# A Helical Minibinder at the Surface of a MoaD/ThiS Family Protein

The target was a MoaD/ThiS family protein.

Target sequence: MMRIILNAFSFLRDTLRLQGIEPIEAPMEITPPCDVHTLIATLGLKPEEVEAVFINRVVMPKETLLKDNDRVALLPPGTPGSYRLMLGIKDASGA

Starting binder: PSLAERLALETIALLEGGEDAIKIMHVFDDVWMLAKKDPKVWKKVDKVMKKYDKKADKMVKKGPPTDDEIYKLFKEMVEEILKALQ

The predicted pose of the binder on its target:
């Protein structure tokens, strides 16, 4: 088992909450190997509902294998560029 | 002030305080999602967000922006959204 921290944004928050998943700084245990495609399916999300994935504040392809302690942010279609710039900011203190 | 207005003010305060970007974006998501529920409000807010999408694109084309430049741009957008909510 490995653990990740999940954040989902926009209408994905409502979708996950309806499934009983709190989408804010959510610790999750997953079974390796697990790429982002597999994570999306595990969360009960459709592939088209997630347009962009940030892993540790860096945009990554959905084929990326998740690692223990990864911080994953999921964005739906239609998010503006100013929104995406904010999600790429790294906290220098390591939060 | 409405709930959306209060959350927009909170977003601005968090940006001014240099708080964590993920925390800020979760608060802003509530503003954005509340605005989407009212078509009259959404029309104004969507227009502001599209304006700042263009500004963000121009900023990136000049080279990688600093975190401070990103926070400042986002704060300006939220300030315009706040006016649209009033």
């Amino acid at each position: 088992m490995m653990r990740i921290i999940l954040n989902a944004f926009s209408f994905l928050r409502d979708t996950l909450r309806l499934q009983g998943i709190e989408p804010i700084e959510a610790p999750m245990e997953i079974t390796p190997p697990c790429d982002v495609h597999t994570l999306i399916a595990t969360l009960g999300l459709k592939p088209e509902e997630v347009e962009a994935v940030f892993i540790n504040r860096v945009v990554m392809p959905k084929e990326t294998l998740l690692k223990d302690n990864d911080r994953v942010a999921l964005l739906p279609p239609g998010t503006p560029g100013s929104y995406r710039l904010m999600l790429g900011i790294k906290d220098a203190s390591g939060a | 002030p409405s709930l959306a207005e209060r959350l927009a003010l909170e977003t601005i305060a968090l940006l001014e305080g240099g708080e964590d970007a993920i925390k800020i974006m979760h608060v802003f998501d509530d503003v954005w999602m509340l605005a989407k529920k009212d078509p009259k409000v959404w029309k104004k807010v969507d227009k502001v967000m599209k304006k700042y999408d263009k500004k963000a694109d121009k900023m990136v084309k000049k080279g990688p922006p600093t975190d401070d430049e990103i926070y400042k741009l986002f704060k300006e957008m939220v300030e315009e959204i706040l006016k649209a909510l009033q």

All structures and binding effects described here were predicted from computer-generated models of the interface, and none was measured.

## The Met86 patch and the Arg13 site

The first step made two mutations in the binder, D20E and I70L. Asp20, in a loop, formed a salt bridge with target Arg57, while Ile70, on helix 4, packed against target Leu85, Met86 and Ile89. The variant was predicted to bind far less well than its parent, the starting design. It had no reliable docked position, so which of these conservative changes mattered was unclear.

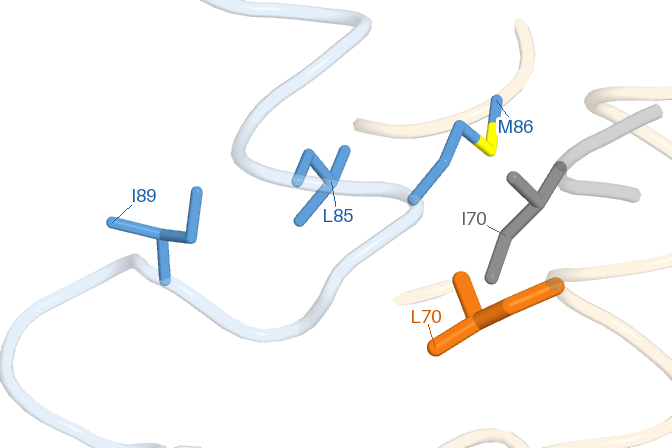
I70L beside target Leu85, Met86 and Ile89, with the old side chain gray, the new one orange and target residues blue. Throughout, dashed lines are the polar contacts of just the one model drawn; some don't hold up in repeat predictions, and the text doesn't count them.

Step 2 combined D29N and D53L. From helix 2, Asp29 made a salt bridge with target Arg13, hydrogen-bonded to Tyr83 and the Ser10 backbone, and touched Phe9. Asp53, on helix 3, lay against target Pro80 and hydrogen-bonded to the Gly81 backbone. The pair greatly worsened predicted binding, and the complex could not be modelled with confidence. Asparagine cannot form a salt bridge and a leucine side chain cannot hydrogen-bond, so either loss may have contributed.

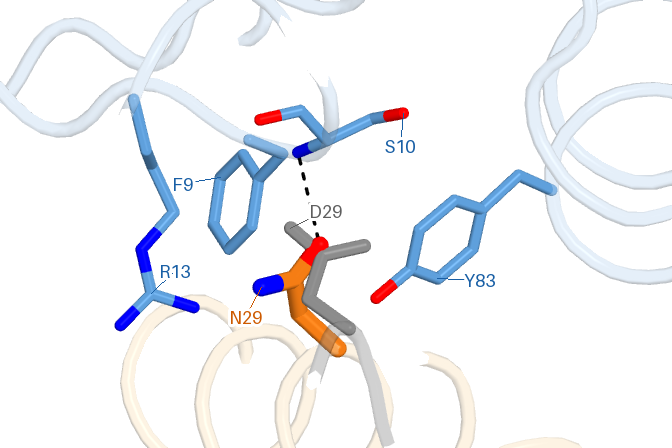
D29N with target Phe9, Ser10, Arg13 and Tyr83.

Step 3 brought A21V and D67E. Ala21, on helix 2, touched target Met86 and Ile89, and Asp67, on helix 4, also touched Ile89. The computed verdict was roughly neutral, and the parent was retained. Val21 met target Arg57 and Met86, Glu67 stayed on Ile89, and binder Ile24 lost touch with Met86. Contacts seemed to have been traded without net benefit.

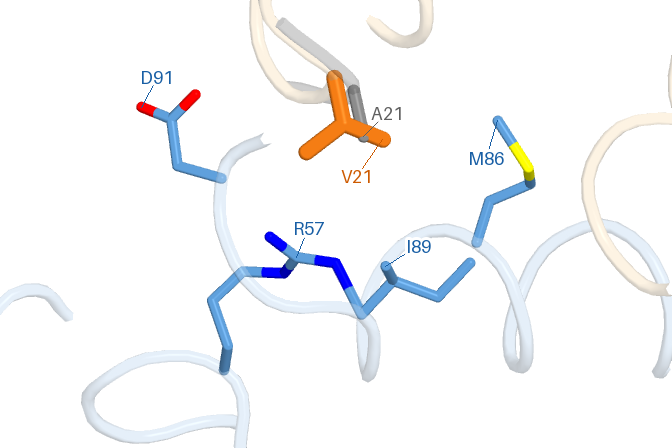
A21V with target Arg57, Met86, Ile89 and Asp91.

Step 4 paired D29M, at the center of the polar network around target Arg13, with Y71F, where the helix 4 tyrosine rested on target Met86 and Ile89. This variant was predicted to engage the target less strongly than the parent. Phe71 kept both contacts. Met29 packed against target Phe9, Ser10, Arg13 and Tyr83, but the salt bridge and hydrogen bonds were gone. The likelier explanation was that packing could not replace the carboxylate's polar bonds.

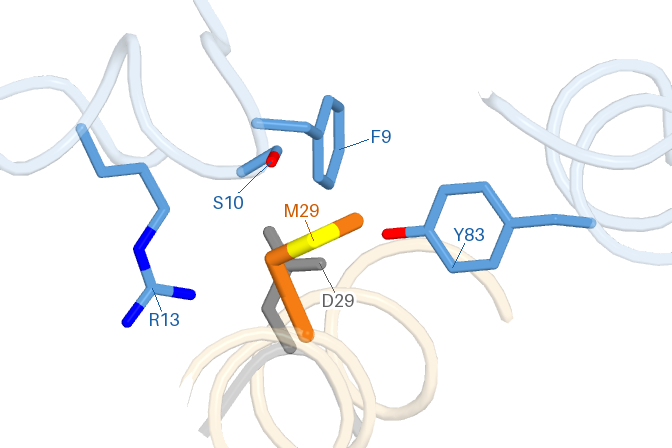
D29M with target Phe9, Ser10, Arg13 and Tyr83.

## Helix 4 and the flanks of helix 2

Step 5 introduced D68E and E76K at helix 4 positions that had no steady contact with the target. Together they boosted predicted binding, and the variant became the parent. Neither new residue made a steady contact either. Elsewhere, binder Asp20 switched its salt bridge from target Arg57 to Arg71, Ile22 gained contacts with target Asn7 and Arg71, and Trp32 left target Ser10. The benefit may have been indirect, through altered surface charge or a small shift in docking.

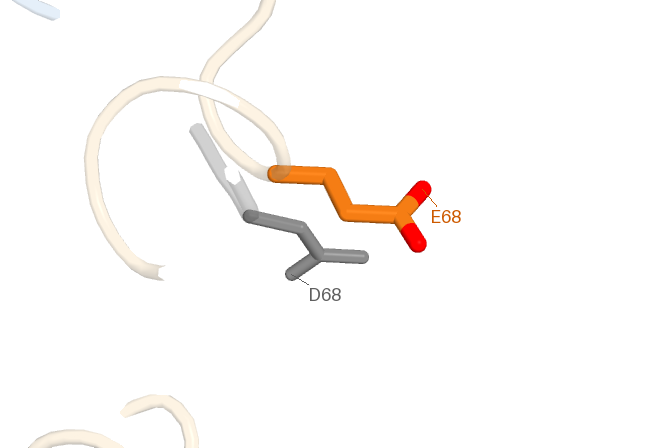
D68E, with no target residue close enough to be drawn.

Step 6 made three mutations on helix 2: A21L, D30V and M33R. Ala21 touched target Met86 and Ile89, Asp30 formed a second salt bridge to target Arg13, and Met33 grazed target Ser10 and Asp14. The binder carrying all three was predicted to fall far short of the parent. Arg33 gained a salt bridge to target Asp14, but Val30 made no steady contact, Leu21 only brushed target Arg57 and Met86, and binder Asp20 and Ile22 parted from target Arg71. One new ion pair apparently could not offset these losses.

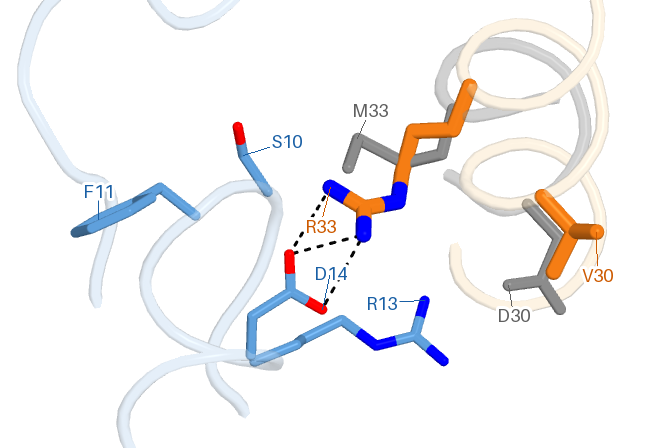
M33R and D30V with target Ser10, Phe11, Arg13 and Asp14.

Step 7 joined L15A, at a helix 1 leucine that lightly touched target Met86, to D29E, at the aspartate bridging to target Arg13. The combination tended to worsen binding in the models. Ala15 had no steady target contact. Glu29 kept the hydrogen bonds to target Ser10 and Tyr83 but lost the salt bridge, suggesting that its extra methylene misplaced the charge. Trimming Leu15 may also have loosened the binder's own packing.

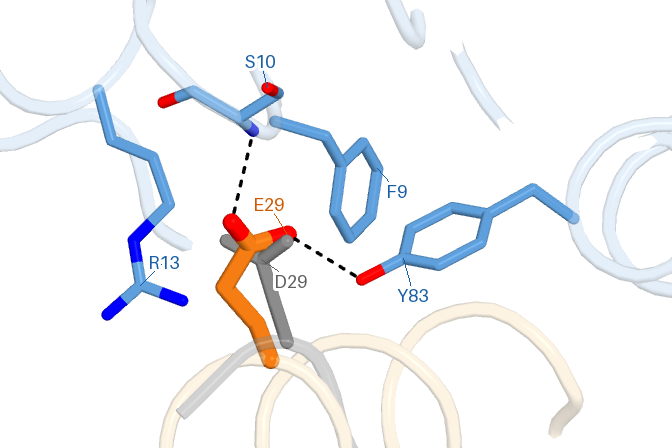
D29E with target Phe9, Ser10, Arg13 and Tyr83.

Step 8 applied Y71E and F74G to two aromatic residues of helix 4. Tyr71 covered target Met86 and Ile89, and Phe74 covered target Ser82 and Met86. The predicted verdict was a large loss. Glu71 had no lasting contact, Gly74 scarcely reached Met86, and binder Ala21 and Ile24 also lost that methionine. Removing both rings probably dismantled its hydrophobic pocket, and glycine may have weakened the helix as well.

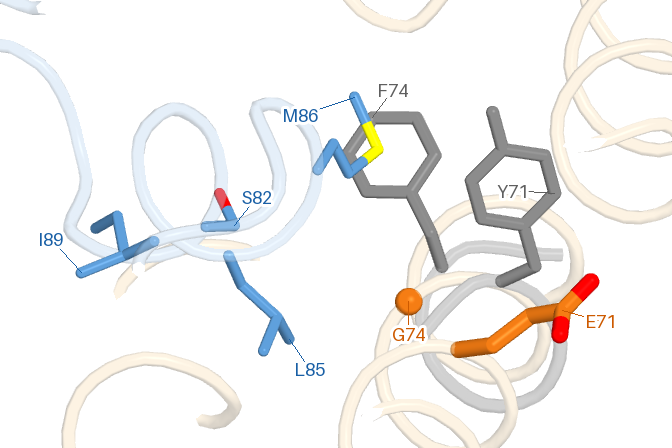
F74G and Y71E with target Ser82, Leu85, Met86 and Ile89.

## Around Pro80 and Gly81

Step 9 replaced three aspartates through D20E, D53K and D67H. Asp20 paired with target Arg71 while lying near the like-charged Asp91, Asp53 met target Pro80 and the Gly81 backbone, and Asp67 touched target Ile89. The variant was computed to engage the target far less strongly than the parent, and no dependable binding mode emerged. The cause could not be isolated, although D20E had also featured in the similar result of step 1.

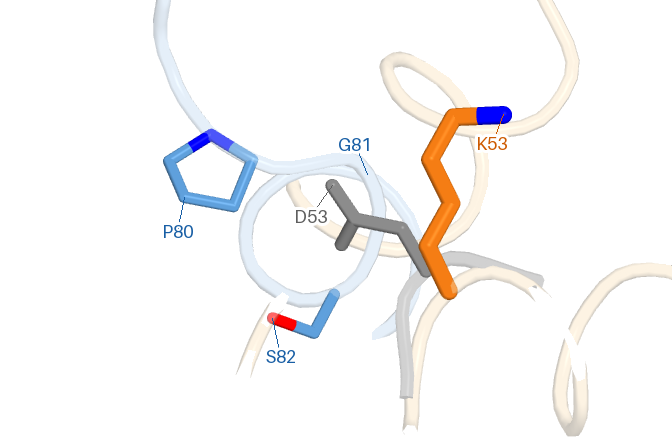
D53K, from the variant laid onto the parent's pose, with target Pro80, Gly81 and Ser82.

Step 10 comprised L9M, D53E and A56D. Leu9, on helix 1, had no steady target contact. On helix 3, Asp53 again held target Pro80 and Gly81, while Ala56 just reached target Leu85. These mutations raised predicted binding, and all three were carried forward. Met9 remained off the interface, Glu53 merely grazed Gly81, and Asp56 packed against Leu85. Binder Asp20 returned to target Arg57 and moved away from Asp91. Closer packing or reduced repulsion may have helped, and the hydrogen bond at position 53 was dispensable in this combination.

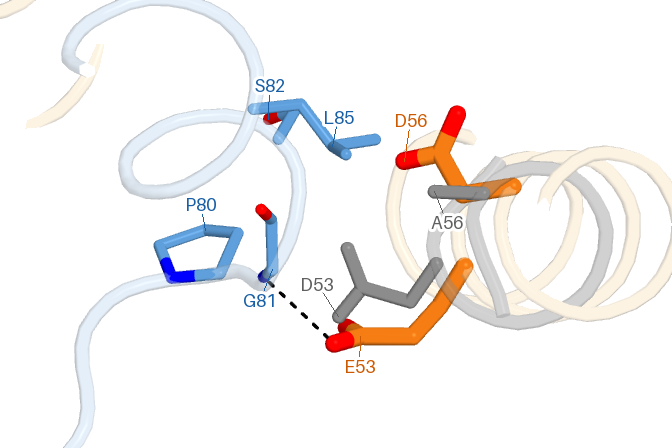
D53E and A56D with target Pro80, Gly81, Ser82 and Leu85.

Step 11 combined W32Y and E68R. Trp32, on helix 2, lay against target Pro80 and Tyr83, and Glu68 made only glancing contact with target Ser93. The resulting binder was predicted to outperform the parent and took its place. Tyr32 kept both partners with a smaller ring, whereas Arg68 had no steady contact. The contacts did not explain the gain, which could have come from either the ring's fit or the reversed surface charge.

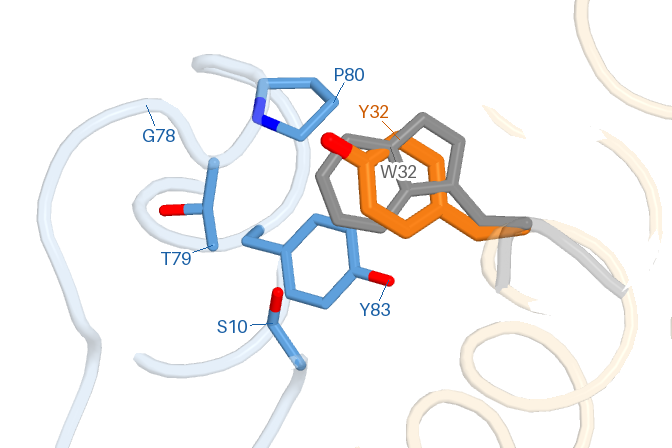
W32Y with target Ser10, Gly78, Thr79, Pro80 and Tyr83.

Step 12 added G17K and M49I. Gly17, on helix 1, lay outside the interface, and Met49, on helix 3, packed against target Pro80. The pair improved modelled binding and was incorporated into the parent. Ile49 still touched Pro80, and Lys17 made no steady contact. A less flexible side chain against the proline, or a helix stabilized by losing a glycine, might account for the result.

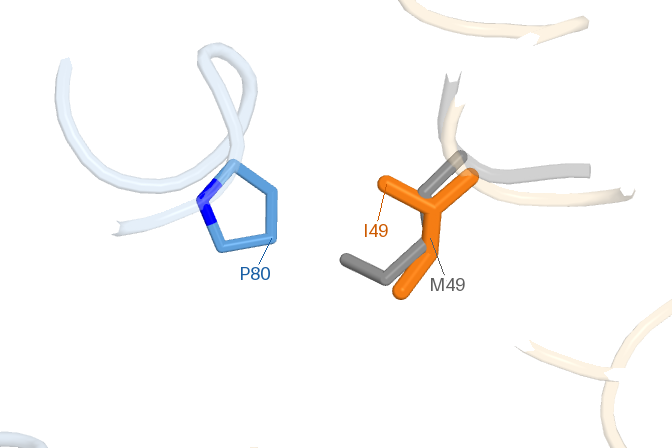
M49I beside target Pro80.

## The Ser82–Leu87 face and the Asn7 strand

Step 13 exchanged two phenylalanines for glutamates, through F28E and F74E. Phe28, on helix 2, packed against target Tyr83, and Phe74 against target Ser82 and Met86. The computed verdict was a loss. Glu74 hydrogen-bonded to Ser82 and still touched Met86, but Glu28 hardly reached Tyr83, and binder His26 lost its packing against target Asn7. One hydrogen bond was probably poor payment for placing two charges on a largely nonpolar surface.

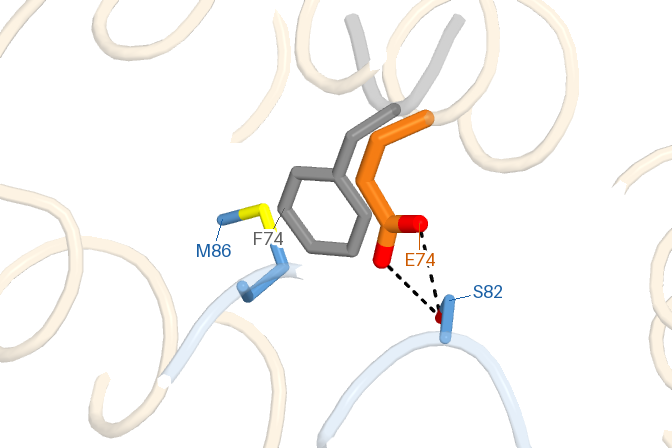
F74E with target Ser82 and Met86.

Step 14 made H26F and I49L. His26, on helix 2, hydrogen-bonded to target Asn7, shared a backbone hydrogen bond with target Arg13, and packed against target Asn7, Phe9 and Ile24. Ile49 sat on target Pro80. The variant was expected to engage the target less strongly than the parent. Leu49 retained the proline contact, and Phe26 touched all four of the histidine's partners but made neither hydrogen bond. That pointed to a role for the imidazole's polarity, though I49L could have contributed.

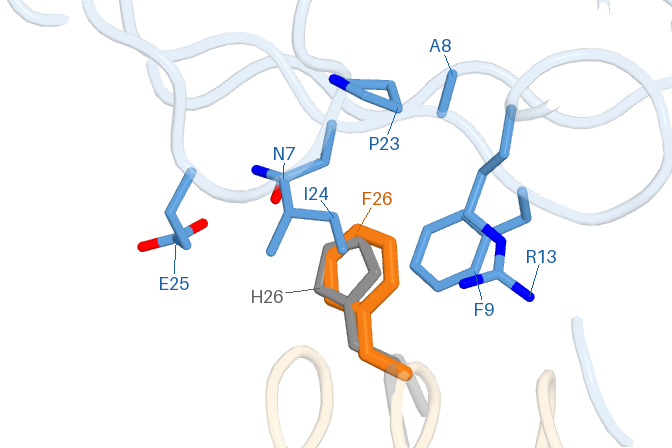
H26F with target Asn7, Ala8, Phe9, Arg13, Pro23, Ile24 and Glu25.

Step 15 introduced M25Y and F74Y. Met25, on helix 2, nestled among target Phe9, Tyr83, Met86 and Leu87, with Phe74 nearby on target Ser82 and Met86. These mutations sharply reduced predicted binding. Tyr25 gained a hydrogen bond to Ser82 but lost Phe9 and Leu87, while Tyr74 added a contact with target Leu85. A rigid ring apparently could not follow the path of methionine into its hydrophobic cleft.

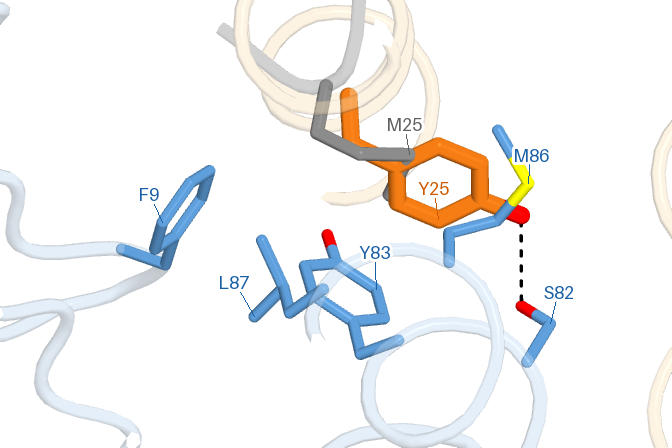
M25Y with target Phe9, Ser82, Tyr83, Met86 and Leu87.

Step 16 put F74Y, at the ring on target Ser82 and Met86, together with Y32V, at the ring on target Pro80 and Tyr83. This binder was predicted to underperform the parent. Tyr74 hydrogen-bonded to both the side chain and backbone of Ser82, but Val32 no longer reached Pro80, and binder His26 lost its backbone bond to target Arg13. The shorter reach of valine was a plausible cause, although a cost from F74Y could not be excluded.

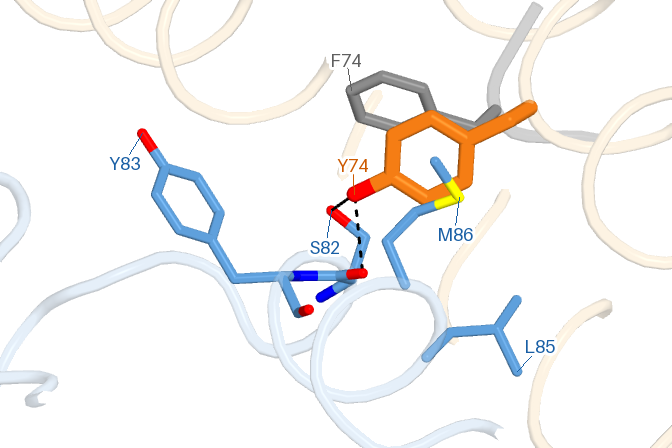
F74Y with target Ser82, Tyr83, Leu85 and Met86.

Step 17 altered helix 2 with M25R, F28M and K36R. Met25 filled its cleft, Phe28 leaned on target Tyr83, and Lys36 had no steady target contact. The set severely worsened predicted binding and left the binder's placement uncertain. Forcing a charged arginine among nonpolar side chains was the most obvious liability, but the three mutations were not separated.

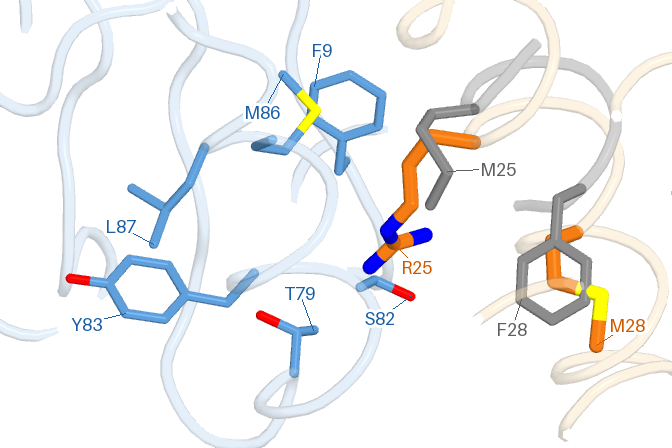
M25R and F28M with target Phe9, Thr79, Ser82, Tyr83, Met86 and Leu87.

Step 18 paired H26F, at the histidine bonded to target Asn7 and Arg13, with I70M, where isoleucine packed against target Leu85 and Met86. The modelled verdict was a loss. Met70 kept Leu85 but traded Met86 for target Ile89. Phe26 extended its packing to target Ala8, again without hydrogen bonds. The same result with a different companion mutation strengthened the inference that position 26 benefited from a polar ring.

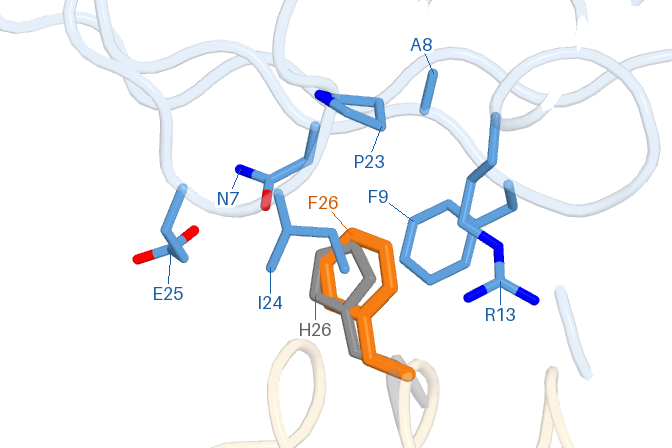
H26F with target Asn7, Ala8, Phe9, Arg13, Pro23, Ile24 and Glu25.

Step 19 combined M25F, in the hydrophobic cleft, with K36R, at the lysine lacking a steady contact. The variant was predicted to engage the target far less strongly than the parent. Arg36 reached target Phe11, while Phe25 kept target Tyr83 and Met86 but, like Tyr25, lost Phe9 and Leu87. Since phenylalanine is nonpolar, shape probably mattered here as well as hydrophobicity, though K36R was never tested alone.

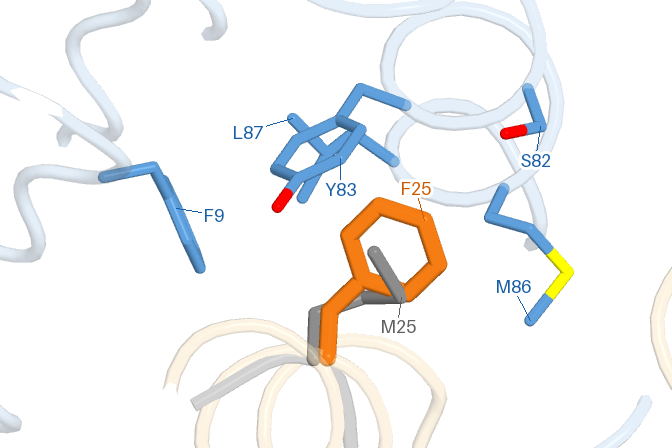
M25F with target Phe9, Ser82, Tyr83, Met86 and Leu87.

## What the target wants from a binder

The best design was the product of step 12, carrying L9M, G17K, W32Y, M49I, D53E, A56D, D68R and E76K relative to the start. It was predicted to bind far better than the starting design, with a confidently modelled interface.

Final binder: PSLAERLAMETIALLEKGEDAIKIMHVFDDVYMLAKKDPKVWKKVDKVIKKYEKKDDKMVKKGPPTDREIYKLFKKMVEEILKALQ

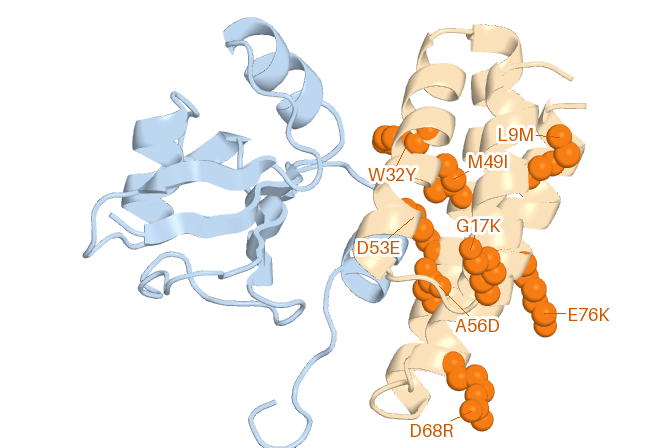
The whole final complex, with the target pale blue, the binder pale orange and the side chains that differ from the start as orange spheres.

The predictions favored a hydrophobic grip on the target's Ser82–Leu87 face. This called for a flexible, unbranched Met25 reaching target Phe9 and Leu87, aromatic rings at binder positions 28 and 32 against target Tyr83, and Ile70, Tyr71 and Phe74 around target Met86. Binder Tyr32 and Ile49 covered target Pro80, and Asp56 rested on target Leu85.

Beside this patch, the predictions favored precise polar partners on the binder: a short carboxylate at position 29 for target Ser10, Arg13 and Tyr83, a second at position 30 for Arg13, and histidine at position 26 for target Asn7. Binder Asp20 paired with either target Arg57 or Arg71, the latter in the final model.

The models argued against rings or charge at position 25, lengthening Asp20 or Asp29, neutralizing Asp29, removing the polarity of His26, and replacing interface aromatics with small or acidic residues. Because mutations always came in groups, these preferences remained inferences. The predicted gains all came from changes at the rim or outside the interface, with the central residues left intact.